The target is a Mut7-C RNAse domain-containing protein from Candidatus Cloacimonadota.

Target sequence: MEKNRVELTPKFTLTEDLGKLAKLLRMLGYDAAIYKSVNLFTIIRIAKKERRIFVTRSQKKVKSNQKFSRILIKSENHLEQLREMKDYIRLNEEHIFTRCIICNKLLFDISKNKIIDLIPEFIYQNHSNFKVCRKCGKIFWKGTHYQNMKAELIKMFFYK

Starting minibinder: MPESPIERFLRENGMTSDEFMEGLIMPVDVRLPPEERARRLRAYARRMARIARVARARRRRARR

All structures and changes in binding described here come from prediction, not measurement.

The first mutant combines S17A and D29L and is a far poorer predicted binder than its parent, the starting design. In the parent, binder S17 in the second helix grazes target H78, and the loop residue D29 forms a salt bridge with target K138. Leucine cannot supply that charge, but the mutant has no reliably modelled placement, and the effects of the two mutations cannot be separated.

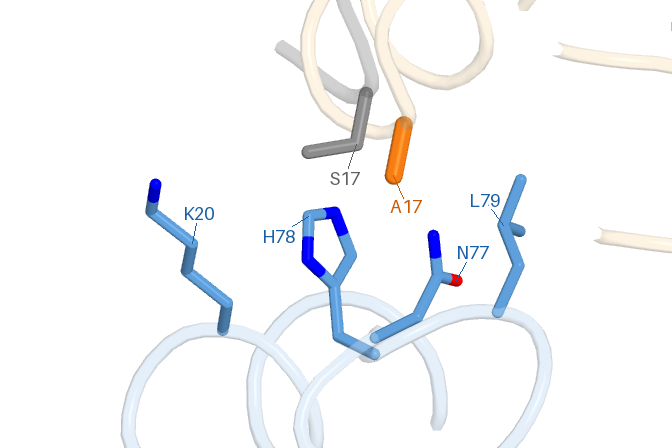
S17A near target K20, N77, H78 and L79, with the old side chain gray, the new one orange and target residues blue. The close-ups each come from a single predicted structure, whose polar contacts are dashed; the discussion ignores those that don't recur across predictions.

L10Q, in the first helix, gives a better predicted binder. Leucine rests against target L79; glutamine keeps that contact and adds a hydrogen bond to target N77, so its amide probably suits this partly polar surface. Binder I6 also gains contact with target R83, and binder E7 with target N77. This mutant becomes the parent.

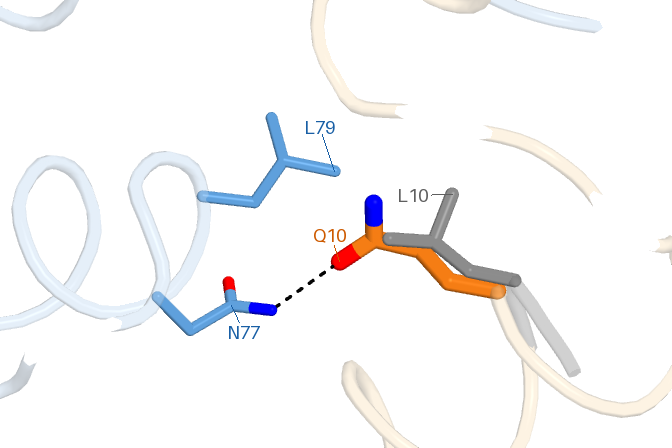
L10Q beside target N77 and L79.

With I6H and Y44T, the design is a much poorer predicted binder. Binder I6 had nestled among target L79, E80, R83, M156 and Y159, while Y44 in the third helix hydrogen-bonded to target T144, including its backbone. Histidine is more polar than isoleucine and threonine lacks the reach of tyrosine, so either could be responsible. The mutant's position on the target is uncertain.

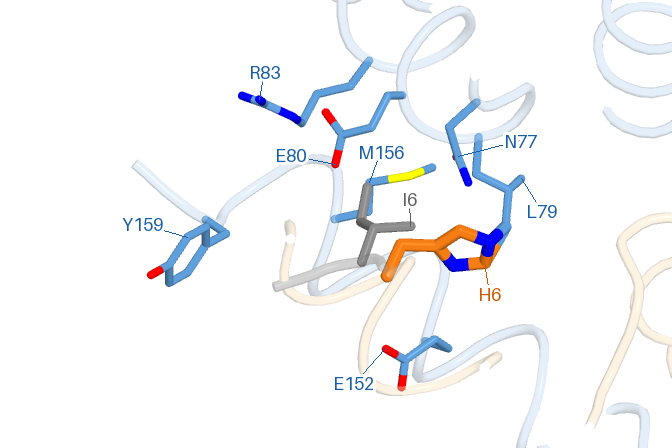
I6H with target N77, L79, E80, R83, E152, M156 and Y159.

D29Q alone yields a far poorer predicted binder, and the parent is retained. No dependable complex emerges once the aspartate that lay against target K138 becomes a neutral amide. Glutamine can hydrogen-bond but cannot form a salt bridge, which suggests that negative charge matters here and may also explain the earlier result with D29L.

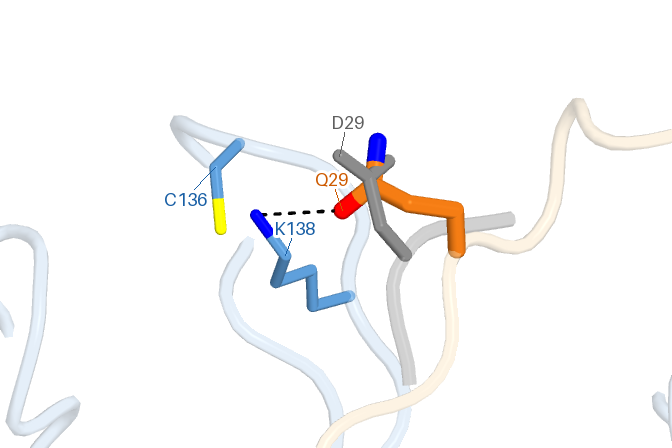
D29Q near target C136 and K138.

The E7D mutant is a poorer predicted binder. Glutamate in the first helix leans on target N77, and the shorter aspartate hydrogen-bonds to the same residue with the charge unchanged. These contacts do not account for the decline, but they show that a new hydrogen bond need not be an improvement.

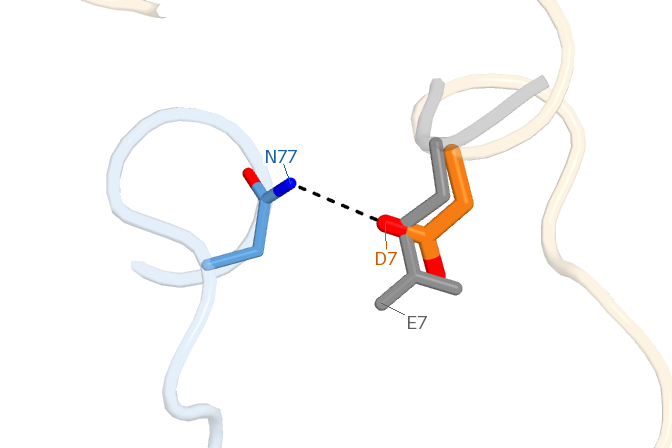
E7D next to target N77.

Pairing S17A with L24A produces a much poorer predicted binder, with no trustworthy binding geometry. In the parent, binder S17 touches target H78, and binder L24, at the end of the second helix, sits among target M27, Y146, M149 and K150 while its backbone bonds to target G143. Alanine would leave much of this largely hydrophobic pocket empty, although S17A may contribute too.

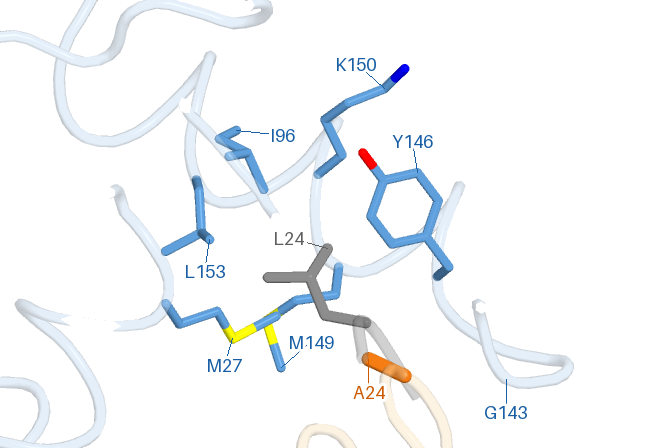
L24A among target M27, I96, G143, Y146, M149, K150 and L153.

A52S leaves the design about as good a predicted binder as the parent. Alanine in the third helix only brushes target H145, whereas serine hydrogen-bonds to it, and binder I51 also comes into contact with that histidine. A bond at the rim may gain little over bonding to water. The mutation is not kept.

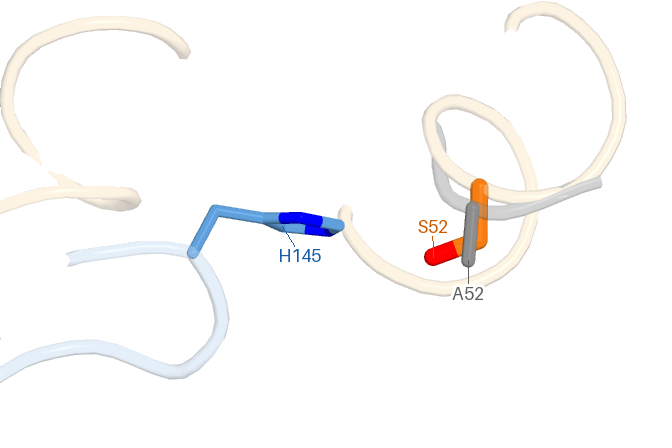
A52S beside target H145.

E7G likewise gives a comparable predicted binder and is not carried forward. The side-chain contact with target N77 gives way to a hydrogen bond from the glycine backbone to target E80. Binder F9 and I51 gain contacts with target M149 and H145, while binder I6 loses target E80 and R83 and binder M21 loses target K23. The glutamate appears dispensable, so the result with aspartate is unlikely to reflect lost length alone.

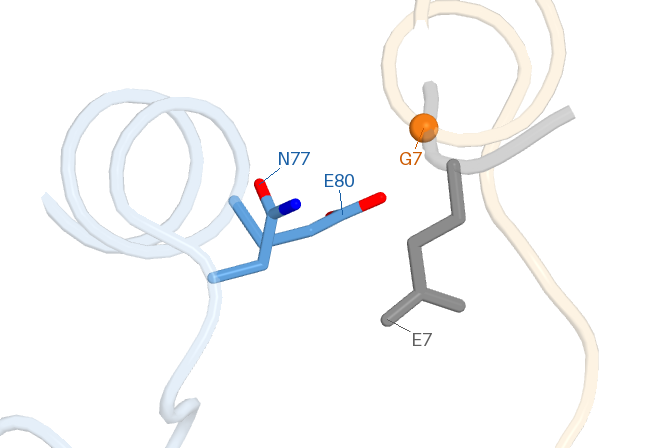
E7G with target N77 and E80.

The mutant carrying E22Q and R37K is a far poorer predicted binder. Binder E22 in the second helix skims target G143 and T144; glutamine skims only G143. In the third helix, lysine preserves the arginine's hydrogen bond to the backbone of target L118 but not its packing there. Binder S4 also loses its bond to target E80. These modest changes do not clearly explain so large a drop, and neither mutation can be singled out.

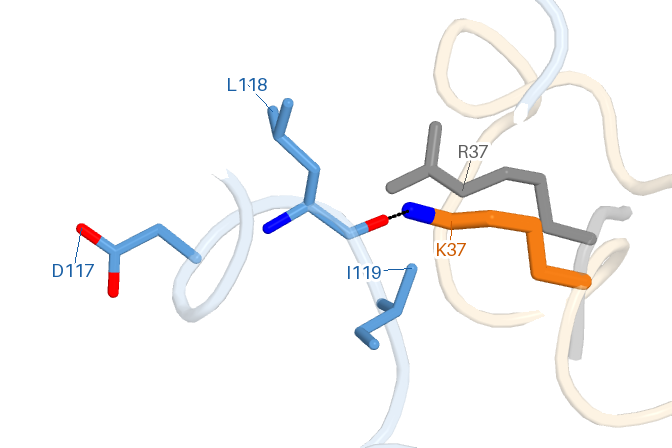
R37K near target D117, L118 and I119.

F20M, in the second helix, makes a poorer predicted binder. Phenylalanine lies against target L79, M149, E152 and L153, and methionine reaches all of these plus target M156. A rigid, nonpolar ring may fill this patch better than a flexible chain, even one that touches more residues.

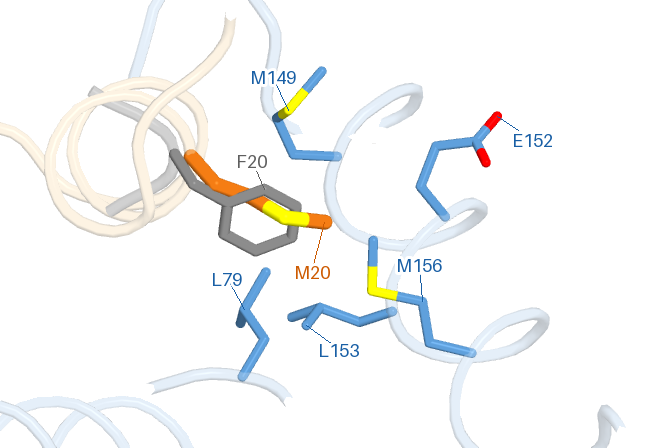
F20M among target L79, M149, E152, L153 and M156.

Together, M15V and D29Y result in a much poorer predicted binder. In the loop after the first helix, methionine rests on target M149, which the shorter valine scarcely reaches. Tyrosine still lies along target K138 but forms no salt bridge. This fits a need for charge at binder position 29, though M15V may add to the loss.

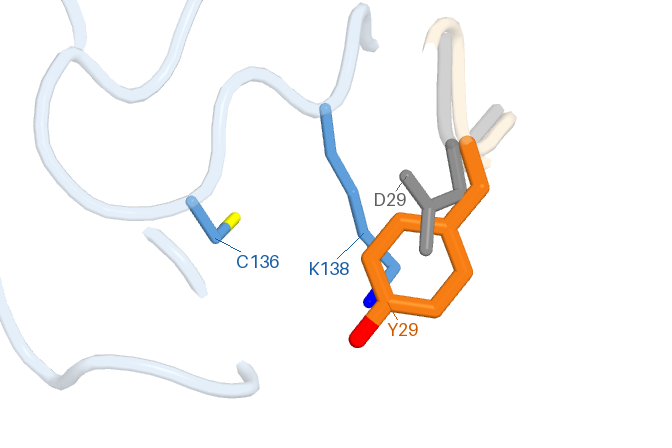
D29Y near target C136 and K138.

The design with M21S is a poorer predicted binder than the parent. From the second helix, methionine spans target K23, L24 and M27, whereas serine reaches only M27. Binder E7 and S17 also lose touch with target N77 and H78. A small polar side chain probably covers too little of this target helix.

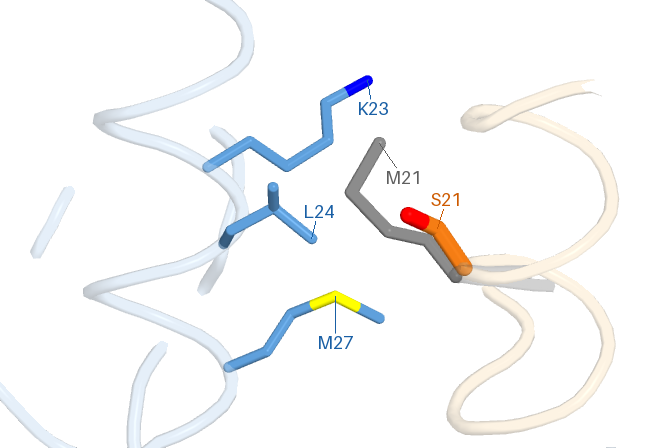
M21S facing target K23, L24 and M27.

Introducing V30Y and M48Y gives a far poorer predicted binder whose placement is unresolved. The loop residue V30 had fitted against target L118 and I139. Binder M48, in the third helix, had lain over target T144 and H145, bonding to the latter through its backbone. A bulky ring could crowd either site, but neither mutation is tested alone.

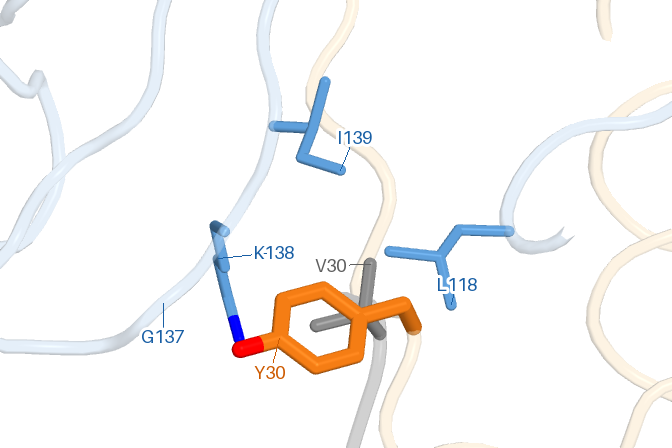
V30Y with target L118, G137, K138 and I139.

Q10R turns the parent into a much poorer predicted binder. Arginine keeps the contact with target L79 but loses the hydrogen bond to target N77, which binder E7 now makes. Binder I6 draws away from target E80 and R83, and binder D29 no longer lies as closely against target K138. Since the starting leucine also lacked the N77 bond, the length or charge of arginine is a likely additional cost.

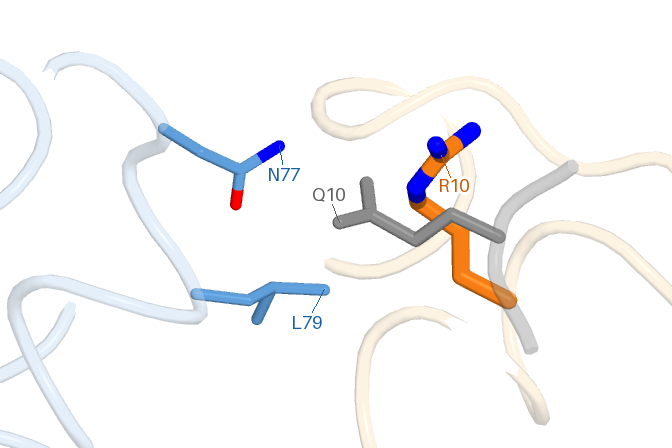
Q10R beside target N77 and L79.

The L24V and V30A mutant is also a far poorer predicted binder, and its complex cannot be modelled with confidence. Both mutations shrink hydrophobic side chains: binder L24 had occupied the pocket lined by target M27, Y146, M149 and K150, and binder V30 had covered target L118 and I139. Looser packing at either site is a plausible cause.

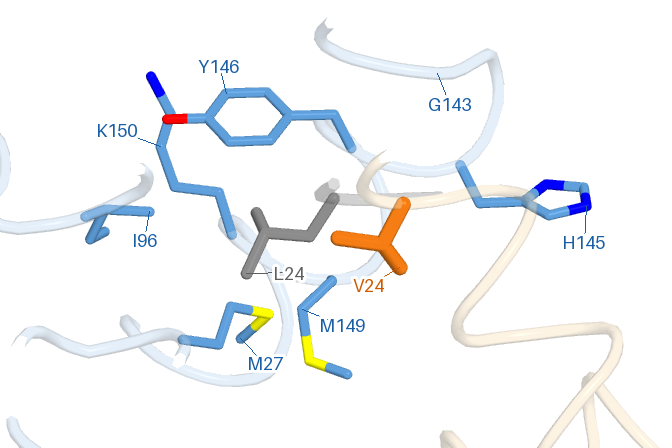
L24V among target M27, I96, G143, H145, Y146, M149 and K150.

P27Y, in the binder's short strand, produces a better predicted binder. Proline contacts only target F140, while tyrosine extends to target I101, I102 and K138 as well. The ring probably covers hydrophobic surface that proline leaves bare, outweighing the lost side-chain contact between binder V28 and target I139. This mutant is the new parent.

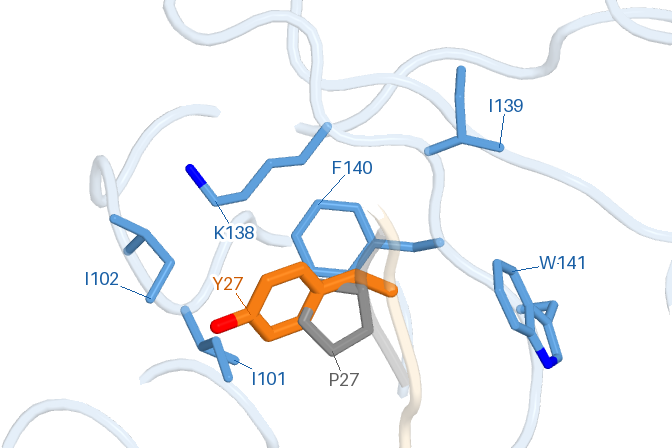
P27Y with target I101, I102, K138, I139, F140 and W141.

Combining F20Y with L24I gives a poorer predicted binder. Tyrosine retains target M149 but loses L79, E152 and L153, perhaps because its hydroxyl fits badly in a mostly nonpolar patch. Isoleucine keeps the backbone bond to target G143 and most of the pocket but loses target K150. Binder R31 also gives up its bond to the backbone of target C136 and nears the like-charged target K138. Either mutation could underlie the decline.

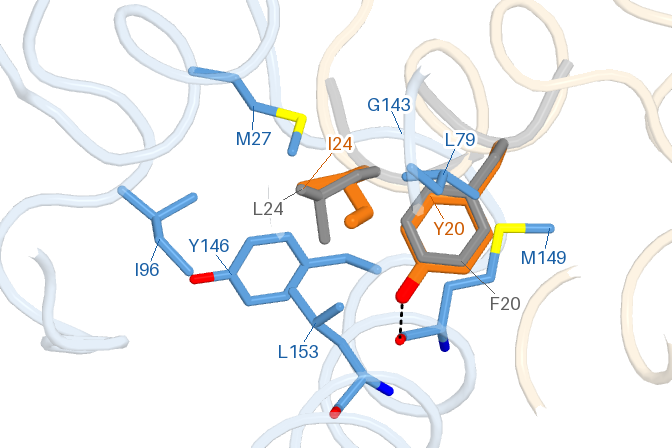
L24I and F20Y among target M27, L79, I96, G143, Y146, M149 and L153.

With L24F and A62R, the mutant is a better predicted binder, and both mutations are kept. Phenylalanine preserves the leucine's contacts and also reaches target L28, I96 and L153. Binder F9, L41 and R42 gain contacts with target M149, I123 and F122, respectively. Position 62, near the end of the third helix, has no consistent target contact before or after. Fuller occupation of the pocket is the likelier explanation, but L24F is not tested alone.

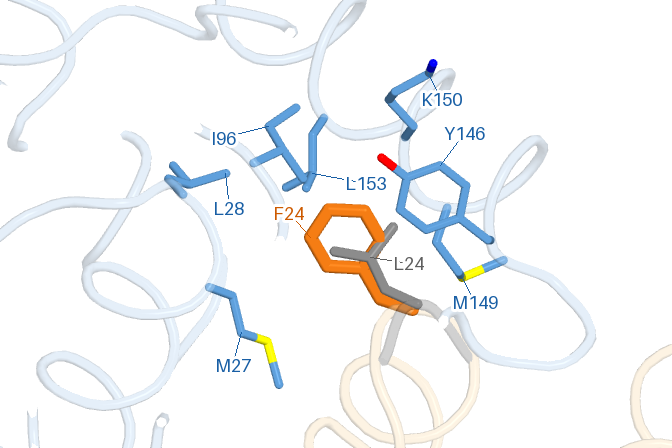
L24F among target M27, L28, I96, Y146, M149, K150 and L153.

This last mutant is the best design overall. It carries L10Q, L24F, P27Y and A62R, has a confidently modelled interface, and is a far better predicted binder than the starting design.

Final sequence: MPESPIERFQRENGMTSDEFMEGFIMYVDVRLPPEERARRLRAYARRMARIARVARARRRRRRR

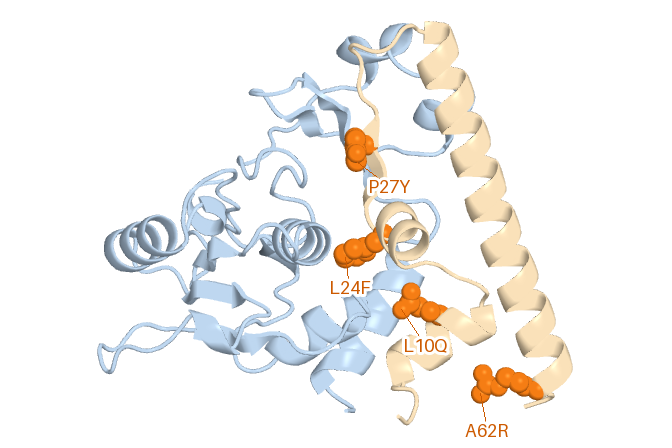
The final complex, with the target pale blue, the binder pale orange and side chains that differ from the start as orange spheres.

Against this target, the predictions favor large hydrophobic side chains at the centre of the interface. These are phenylalanine at binder position 20 against target L79, M149 and L153, methionine at 21 along target K23, L24 and M27, and apparently phenylalanine at 24 in the pocket reaching target L28 and I96. The binder strand pairs through its backbone with target I139 and W141, and benefits from tyrosine at 27 over target I101, I102 and F140. The favored polar partners are an acidic residue at binder position 29 for target K138 and glutamine at 10 for target N77.

The predictions disfavor a neutral residue at binder position 29, arginine at 10, aspartate at 7, methionine at 20 and serine at 21. On the less certain evidence of paired mutations, they also argue against shrinking binder residue 24 and for preserving binder I6, V30, R37, Y44 and M48. Extra hydrogen bonds at the rim, from binder positions 7 and 52, bring no predicted gain.